Researcher: The target is ribosome-binding factor A from the Terrabacteria group: MAYGKAHLEAQLKRALAEEIQALEDPRLFLLTVEAVRLSKDGSVLSVYVEAFREEEGALRALSRAERRLVAALARRVRMRRLPRLEFLPWRASPA

The starting design is an antibody Fv: VH: EVKLVESGGGLVQPGGSLKLSCATSGFTFSNHHMYWVRQNSEKRLEWVAFISKRGDKIFYADIVKGRFTISRDNAKNTLYLQMSRLKSEDTAMYYCTRVRLLEVTPTNYVSVITDWGQGTLVTVSA VL: DIQMTQTTSSLSASLGDRVTISCRASQDVSNLLNWYQQKPDGTVKLLIFYASTLHSGVPSRFSGSGSGTDYSLTISNLEQEDIATYFCQQFYSESMTFGGGTKLEIL

In silico complex, binder last:
């Protein structure tokens, strides 16, 4: 299979959205994962989100859950290495 | 100019049905979550239904669950509320409302209901 | 559901007065608290969001304060156009709720 970056990012996006919902954190209510971008060396996954309630509280809650979310991704998606996660507002994403 | 124009209200007997519409203009409809909110004769405001900008997440107030269906047609910039098995307590002015993401600080944005239509009156009476 | 209480249902004041409208939540709503103005013709407008942030185009004589469970809307230098009913609304929980409203009459 041609292991396209876009296919991997789509898999990561879907998996991450489901694992975030599974946290059942009130600050993440209606939060959506709009896009993910994996760095060239696979060390960083930039996760662009749109918070519903309060952006700062949502981003903080996601950052505190990073280790749990990385572990969940590793169980669901095959990757060369485990990235760290960087949570960013979708409004700030590159075009 | 942002416009939210509700229609479809009227007088209906208990057990009847109505379909409300909200025609929108002046903004990109598909970028906004929407609510229906109603105001009863005692002037109490309560939410009725929520639909996400893509239409993939929908919530209802418990009192209308199973009887009302919210939907949207992003190609027509229109929000809908199908109401069935209407009861006297459903008598209210029904407002179409738009959610925006507003800046509190450069690093903190919050969702807020910012725009309300004029409302359409639904009266459920024997 | 989070109950929002506006204990004063009706309020009378004179032009130029300062009034304060109170809103109490049954639990902490973490400043996710908005204020709306409903004019006698039914028109509803956002005044204040996030407890104290003034919405664009709203006169500076309107201000919001509070935190936790206790919030207030203050209107200084009352004008005739301020005749309206004022509602607080929490947006903290999945089921948002509104206060019962405070009707302001100017005389």
């Amino acid at each position: 299979m041609a292991y396209g970056k876009a296919h991997l990012e789509a898999q990561l996006k879907r998996a991450l959205a489901e694992e975030i919902q599974a946290l059942e954190d009130p600050r993440l209510f209606l939060l959506t994962v709009e896009a993910v971008r994996l760095s060239k060396d696979g060390s960083v996954l930039s996760v662009y989100v749109e918070a519903f309630r309060e952006e700062e509280g949502a981003l903080r809650a996601l950052s505190r859950a990073e280790r749990r979310l990385v572990a969940a991704l590793a169980r669901r998606v095959r990757m060369r290495r485990l990235p760290r996660l960087e949570f960013l507002p979708w409004r700030a994403s590159p075009a | 100019e942002v416009k939210l124009v509700e229609s479809g209200g009227g007088l209906v007997q208990p057990g009847g049905s109505l379909k409300l519409s909200c025609a929108t203009s002046g903004f990109t409809f598909s970028n906004h979550h929407m609510y229906w909110v109603r105001q009863n004769s005692e002037k109490r405001l309560e939410w009725v239904a929520f639909i996400s900008k893509r239409g993939d997440k929908i919530f209802y107030a418990d009192i209308v669950k199973g009887r009302f269906t919210i939907s949207r047609d992003n190609a027509k910039n229109t929000l809908y509320l199908q109401m069935s098995r209407l009861k006297s307590e459903d008598t209210a002015m029904y407002y179409c409302t738009r959610v925006r993401l507003l800046e509190v600080t450069p690093t903190n944005y919050v969702s807020v209901i910012t725009d309300w239509g004029q409302g359409t009156l639904v009266t459920v009476s024997a | 559901d989070i109950q929002m209480t506006q204990t004063t249902s009706s309020l009378s004041a004179s032009l130029g007065d300062r009034v304060t409208i109170s809103c109490r939540a049954s639990q902490d709503v973490s400043n996710l608290l908005n204020w709306y103005q409903q004019k006698p013709d039914g028109t509803v407008k956002l005044l204040i969001f996030y407890a104290s942030t003034l919405h664009s185009g709203v006169p500076s004589r309107f201000s919001g304060s509070g935190s936790g469970t206790d919030y207030s809307l203050t209107i200084s230098n009352l004008e005739q156009e301020d005749i309206a009913t004022y509602f607080c609304q929490q947006f903290y929980s999945e089921s948002m709720t509104f206060g019962g409203g405070t009707k302001l009459e100017i005389l």

How does it sit?

Modeller: Structures and binding outcomes here are all computed, not measured. Numbering is sequential along each chain. Heavy CDR-H3 follows the target from F52 to E56, with the light chain alongside at target R53 and E54. Aromatic side chains meet the target's loop residues F29, L30 and F52, while heavy K53 and R54 pair with its strand glutamates. This design is our first template, the running best against which each trial is judged.

Researcher: Does light Y50→L bind more tightly or more loosely than the template?

Modeller: More loosely, by prediction. This CDR-L2 tyrosine lies against target E54 and hydrogen-bonds to it. Leucine has no hydroxyl and only grazes the glutamate, which probably explains the loss.

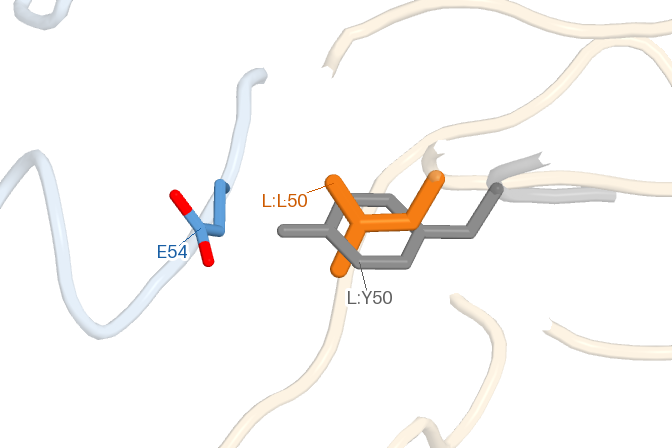
Light Y50→L beside target E54, with the old side chain gray, the new one orange and target residues blue. Only one of the repeated predictions is pictured each time, with dashes for its possible hydrogen bonds; the description keeps to bonds found in a majority of the models.

Researcher: Assess whether heavy N108→R gains or loses affinity.

Modeller: It is predicted to lose affinity. In CDR-H3, asparagine hydrogen-bonds to target E54 and the backbone of E55 and E56. Arginine trades those bonds for salt bridges to E54 and E56, and approaches the like-charged target R60. Heavy P106, heavy T107 and light Y50 also lose hydrogen bonds, so charge pairing apparently cannot replace the asparagine's fit.

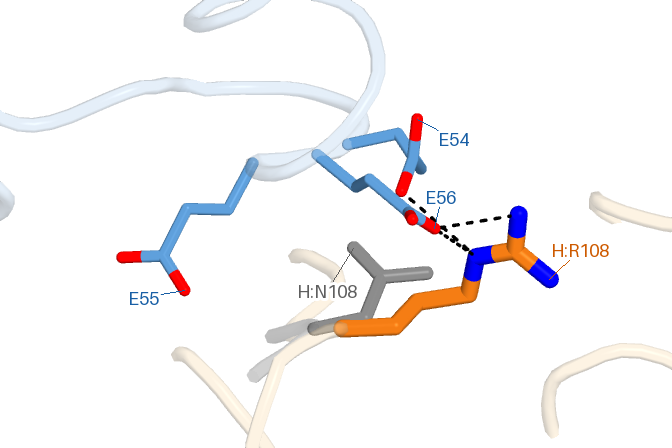
Heavy N108→R with target E54, E55 and E56.

Researcher: Does heavy N108→Y do anything to binding?

Modeller: Yes, it greatly weakens predicted binding. The tyrosine cannot be placed reliably, so its contacts are unknown. With both larger replacements faring worse, this spot seems to suit a compact amide.

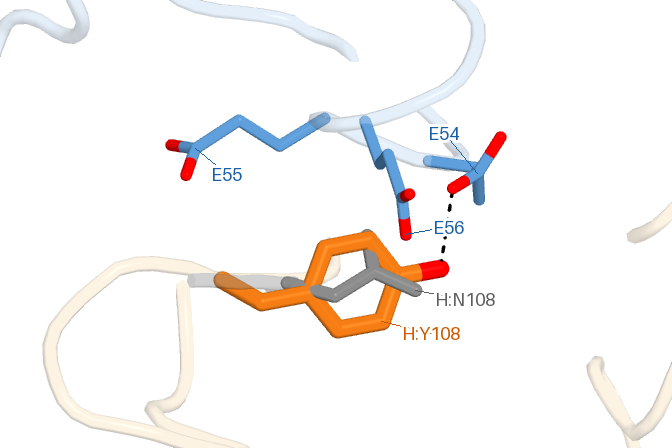
Heavy N108→Y with target E54, E55 and E56.

Researcher: Should heavy F59→I with heavy S111→N go into affinity maturation?

Modeller: Optional; predicted binding is about the same. In CDR-H2, isoleucine covers target F29 and L30 as phenylalanine does. In CDR-H3, asparagine keeps serine's bonds to the target F52 backbone and adds a backbone bond to R53. The pair is tolerated, but the template stays.

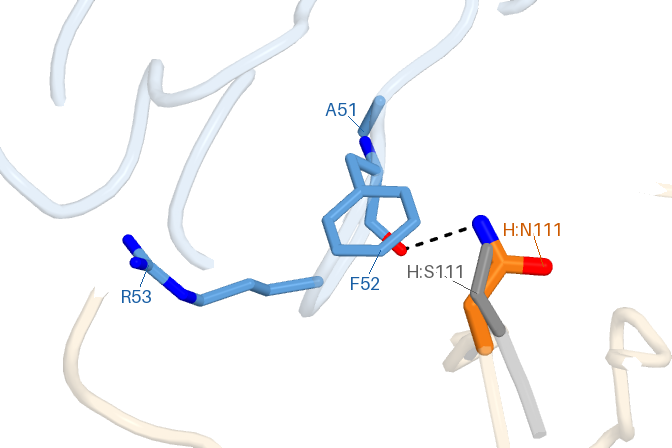
Heavy S111→N with target A51, F52 and R53.

Researcher: How does heavy Y109→R change affinity?

Modeller: It raises predicted affinity. Like tyrosine, this CDR-H3 arginine lies against target E55 and R91 and bonds to the E55 backbone. It adds a salt bridge to E55 and a hydrogen bond to the target W90 backbone, while heavy L101 reaches E50. These gains plausibly outweigh repulsion from target R91. This becomes the template.

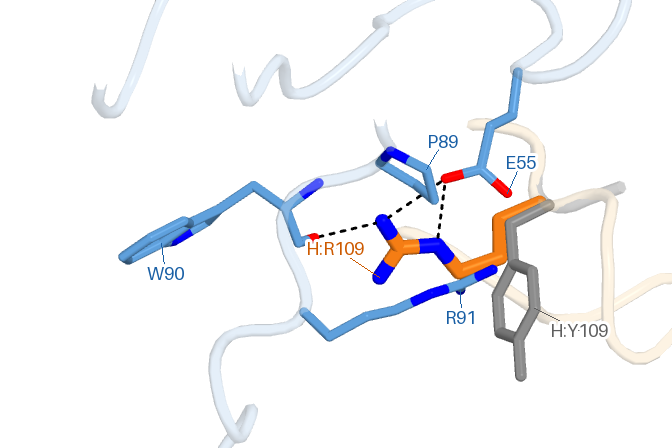
Heavy Y109→R with target E55, P89, W90 and R91.

Researcher: Is heavy V99→Y tighter or looser?

Modeller: Looser, as modelled. The CDR-H3 valine only brushes target F52, whereas tyrosine presses against it and bonds to its backbone. However, heavy S111 loses its packing and backbone-to-backbone bond with F52, and heavy N108 its packing against E54. The ring seems to crowd out useful neighbours.

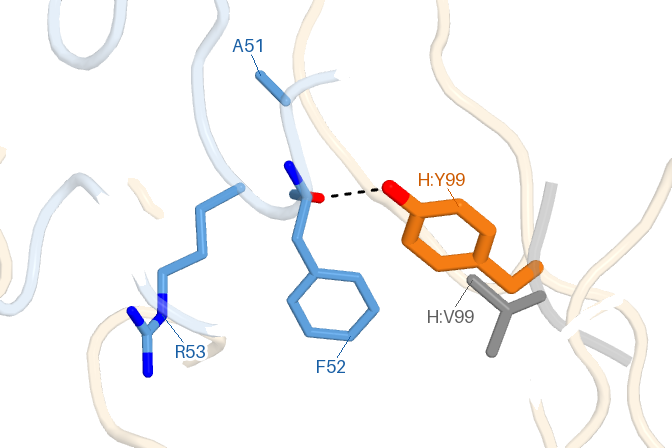
Heavy V99→Y with target A51, F52 and R53.

Researcher: Is heavy F50→R likely to gain or lose affinity?

Modeller: A loss is predicted. This CDR-H2 phenylalanine spans target L30 and F52; arginine meets F29 instead, and light F91 also leaves F52. Despite new contacts elsewhere, a charge appears to be a poor substitute for the ring on this hydrophobic patch.

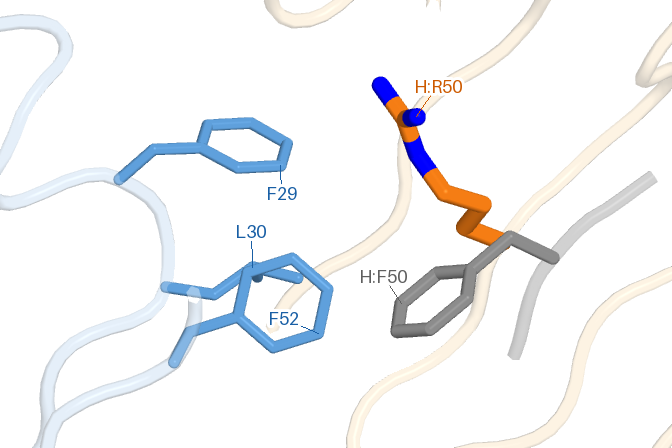
Heavy F50→R with target F29, L30 and F52.

Researcher: Do heavy R109→N and heavy S111→K together affect binding?

Modeller: Yes, predicted binding is far weaker. Asparagine still hydrogen-bonds to target E55 but loses the salt bridge and the contacts with W90 and R91. Lysine pairs with target E50, yet gives up serine's bonds to the F52 backbone, and heavy L101 leaves E50. Either mutation could be responsible.

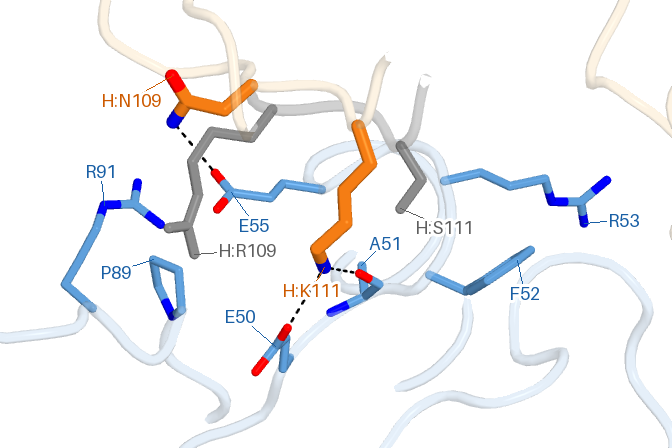
Heavy R109→N and S111→K with target E50, A51, F52, R53, E55, P89 and R91.

Researcher: Should heavy S111→L go into maturation?

Modeller: No; it is predicted to undermine binding badly. Leucine touches target F52 and R53 but loses the bonds to the F52 backbone. Heavy R54 also loses its salt bridge to E34, and heavy N108 its bond to E54. A bulky nonpolar side chain seems to unsettle the wider interface.

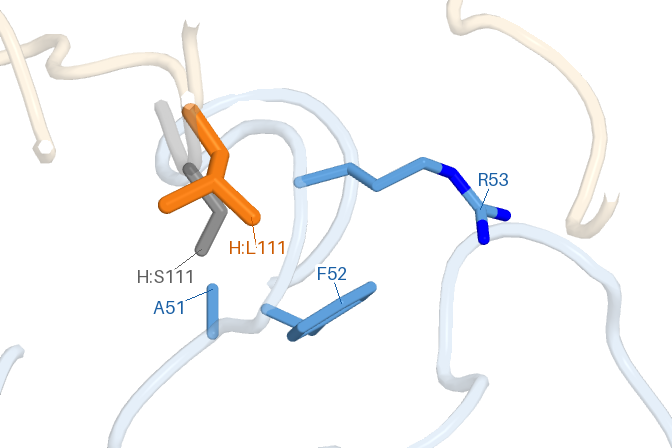
Heavy S111→L with target A51, F52 and R53.

Researcher: How does light F91→R change affinity?

Modeller: The prediction is higher affinity. At this CDR-L3 position both side chains rest against target F52, and light Y92 now gains packing against target R53. Positive charge may suit the acidic surroundings, but the contacts don't fully explain the gain. This is the new template.

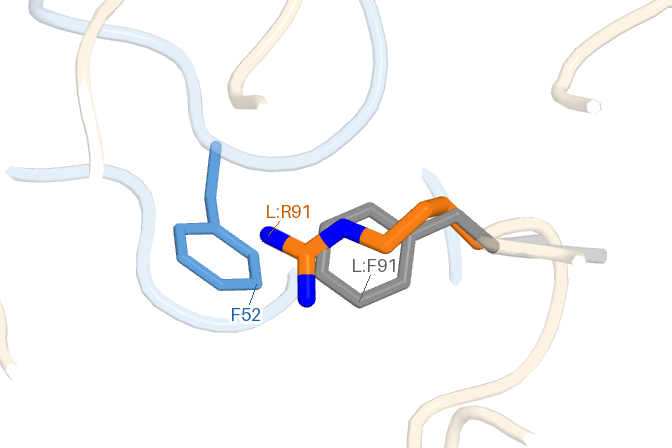
Light F91→R with target F52.

Researcher: On this template, does heavy S111→L bind more tightly or more loosely?

Modeller: Far more loosely, by prediction. Leucine again touches target F52 without serine's bonds to its backbone. Light R91 picks up a bond to that backbone, apparently too little to compensate, and heavy H33 loses contact with F52.

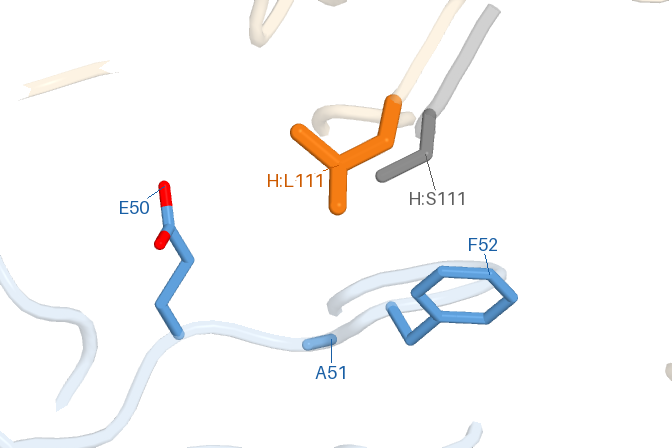
Heavy S111→L with target E50, A51 and F52.

Researcher: Assess heavy R109→E combined with light R91→D.

Modeller: A large loss of affinity is predicted. Glutamate forms a salt bridge with target R91 but faces the like-charged E55. Aspartate leaves target F52, and heavy K53 loses its bridge to E34. Adding acids near an acidic surface is a plausible cause, though this trial cannot divide the blame.

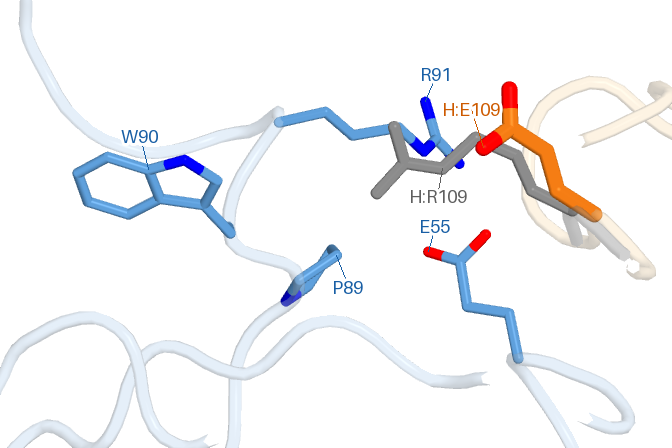
Heavy R109→E with target E55, P89, W90 and R91.

Researcher: Do heavy Y35→F and heavy L101→N together do anything to binding?

Modeller: Yes, they strengthen it in the model. In CDR-H1, phenylalanine settles against target F52, which tyrosine hardly reaches. In CDR-H3, asparagine keeps leucine's contact with target E50 and bonds to the A51 backbone. Heavy S111 and light R91 gain bonds to the target backbone, and light M96 meets F29, although heavy H33 leaves F52 and heavy R109 loses its salt bridge. Neither mutation can be credited alone; both enter the template.

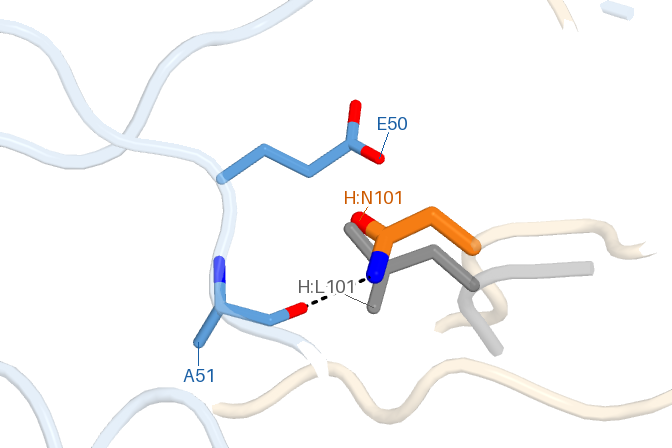
Heavy L101→N with target E50 and A51.

Researcher: Should light M96→L go into maturation?

Modeller: No; it lowers predicted binding. This CDR-L3 methionine touches target F29 and F52, while leucine makes no lasting contact. Methionine's longer, flexible side chain probably supplies the necessary reach.

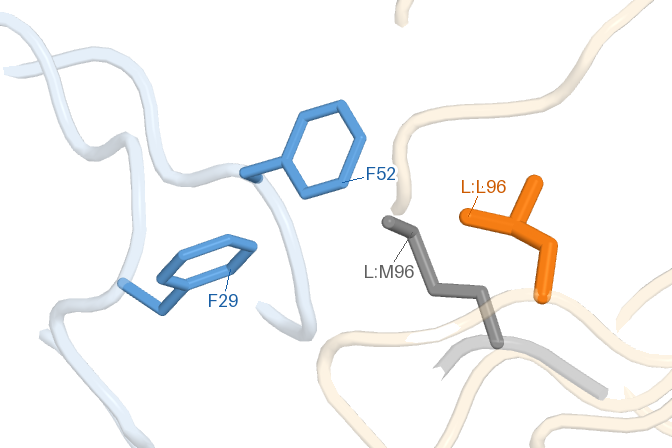
Light M96→L with target F29 and F52.

Researcher: How does light R91→D alone change affinity?

Modeller: Predicted affinity drops sharply. Arginine lies against target F52 and bonds to its backbone; aspartate makes only a backbone bond to target R53. Light L32 and Y92 lose packing against R53, and light M96 against F29. Since phenylalanine and arginine both reach F52, aspartate may be too short as well as unsuitably charged.

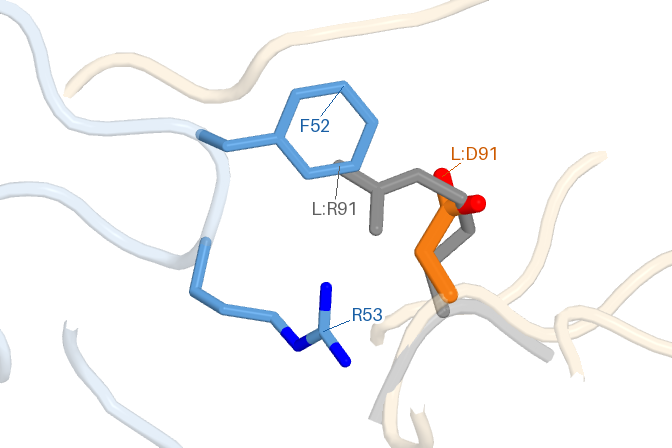
Light R91→D with target F52 and R53.

Researcher: Is heavy K53→R tighter or looser?

Modeller: Neither; it is predicted to bind about as well. Both side chains bridge target E34 and E50 from CDR-H2. Arginine's extra contact with target W90 brings no clear benefit, suggesting the shared charge is what counts. The template stays.

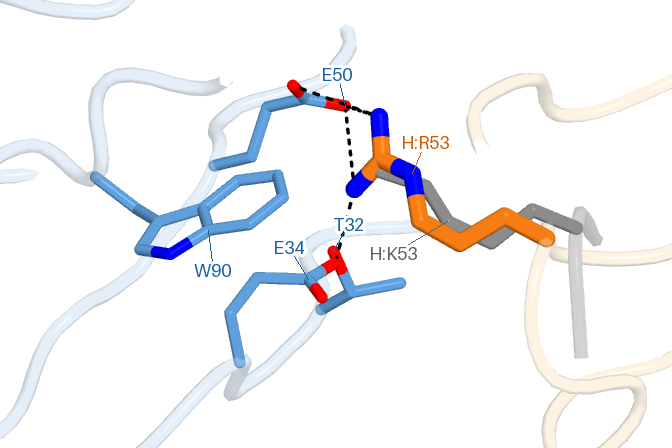
Heavy K53→R with target T32, E34, E50 and W90.

Researcher: Does heavy F59→Y gain or lose affinity?

Modeller: Likely neither; predicted affinity holds. The ring still covers target F29 and L30, and the hydroxyl bonds to target Q21, perhaps merely replacing a bond to water. The template stays.

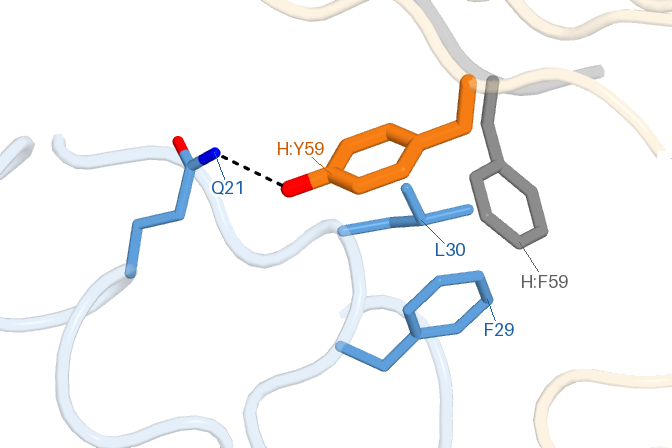
Heavy F59→Y with target Q21, F29 and L30.

Researcher: Which design is best overall?

Modeller: The one carrying heavy Y35→F, L101→N and Y109→R with light F91→R. Its modelled interface is confident, and it is predicted to bind far better than the start.

Its sequence is: VH: EVKLVESGGGLVQPGGSLKLSCATSGFTFSNHHMFWVRQNSEKRLEWVAFISKRGDKIFYADIVKGRFTISRDNAKNTLYLQMSRLKSEDTAMYYCTRVRNLEVTPTNRVSVITDWGQGTLVTVSA VL: DIQMTQTTSSLSASLGDRVTISCRASQDVSNLLNWYQQKPDGTVKLLIFYASTLHSGVPSRFSGSGSGTDYSLTISNLEQEDIATYFCQQRYSESMTFGGGTKLEIL

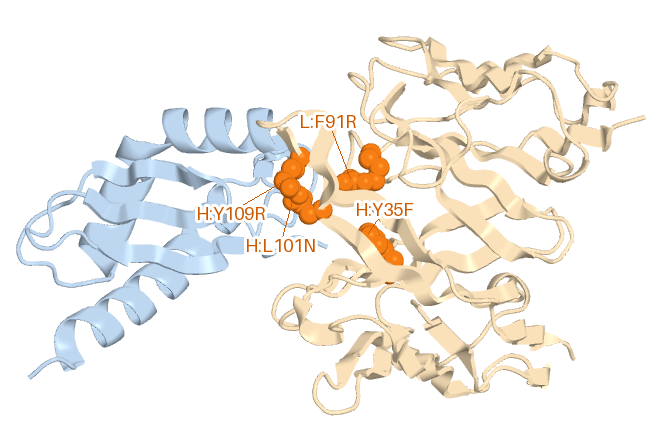
The final complex, with the target pale blue, the binder pale orange and side chains differing from the start as orange spheres.

Researcher: What does this target want from a binder?

Modeller: The predictions favor nonpolar cover for target F29, L30 and F52, notably from heavy F50 and light M96, with some freedom at heavy 59. Along target A51 to E56, they favor well-fitted hydrogen bonding from compact polar residues at heavy 108 and 111 and from light Y50. Heavy F35 and N101 are supported only as a pair.

They also favor arginine at heavy 109 and light 91, while either lysine or arginine serves at heavy 53, facing target E34 and E50. They argue against bulk at heavy 99, 108 and 111, aspartate at light 91 and arginine at heavy 50. Even on this acidic surface, a new salt bridge is not expected to help if it costs existing hydrogen bonds to the target's backbone.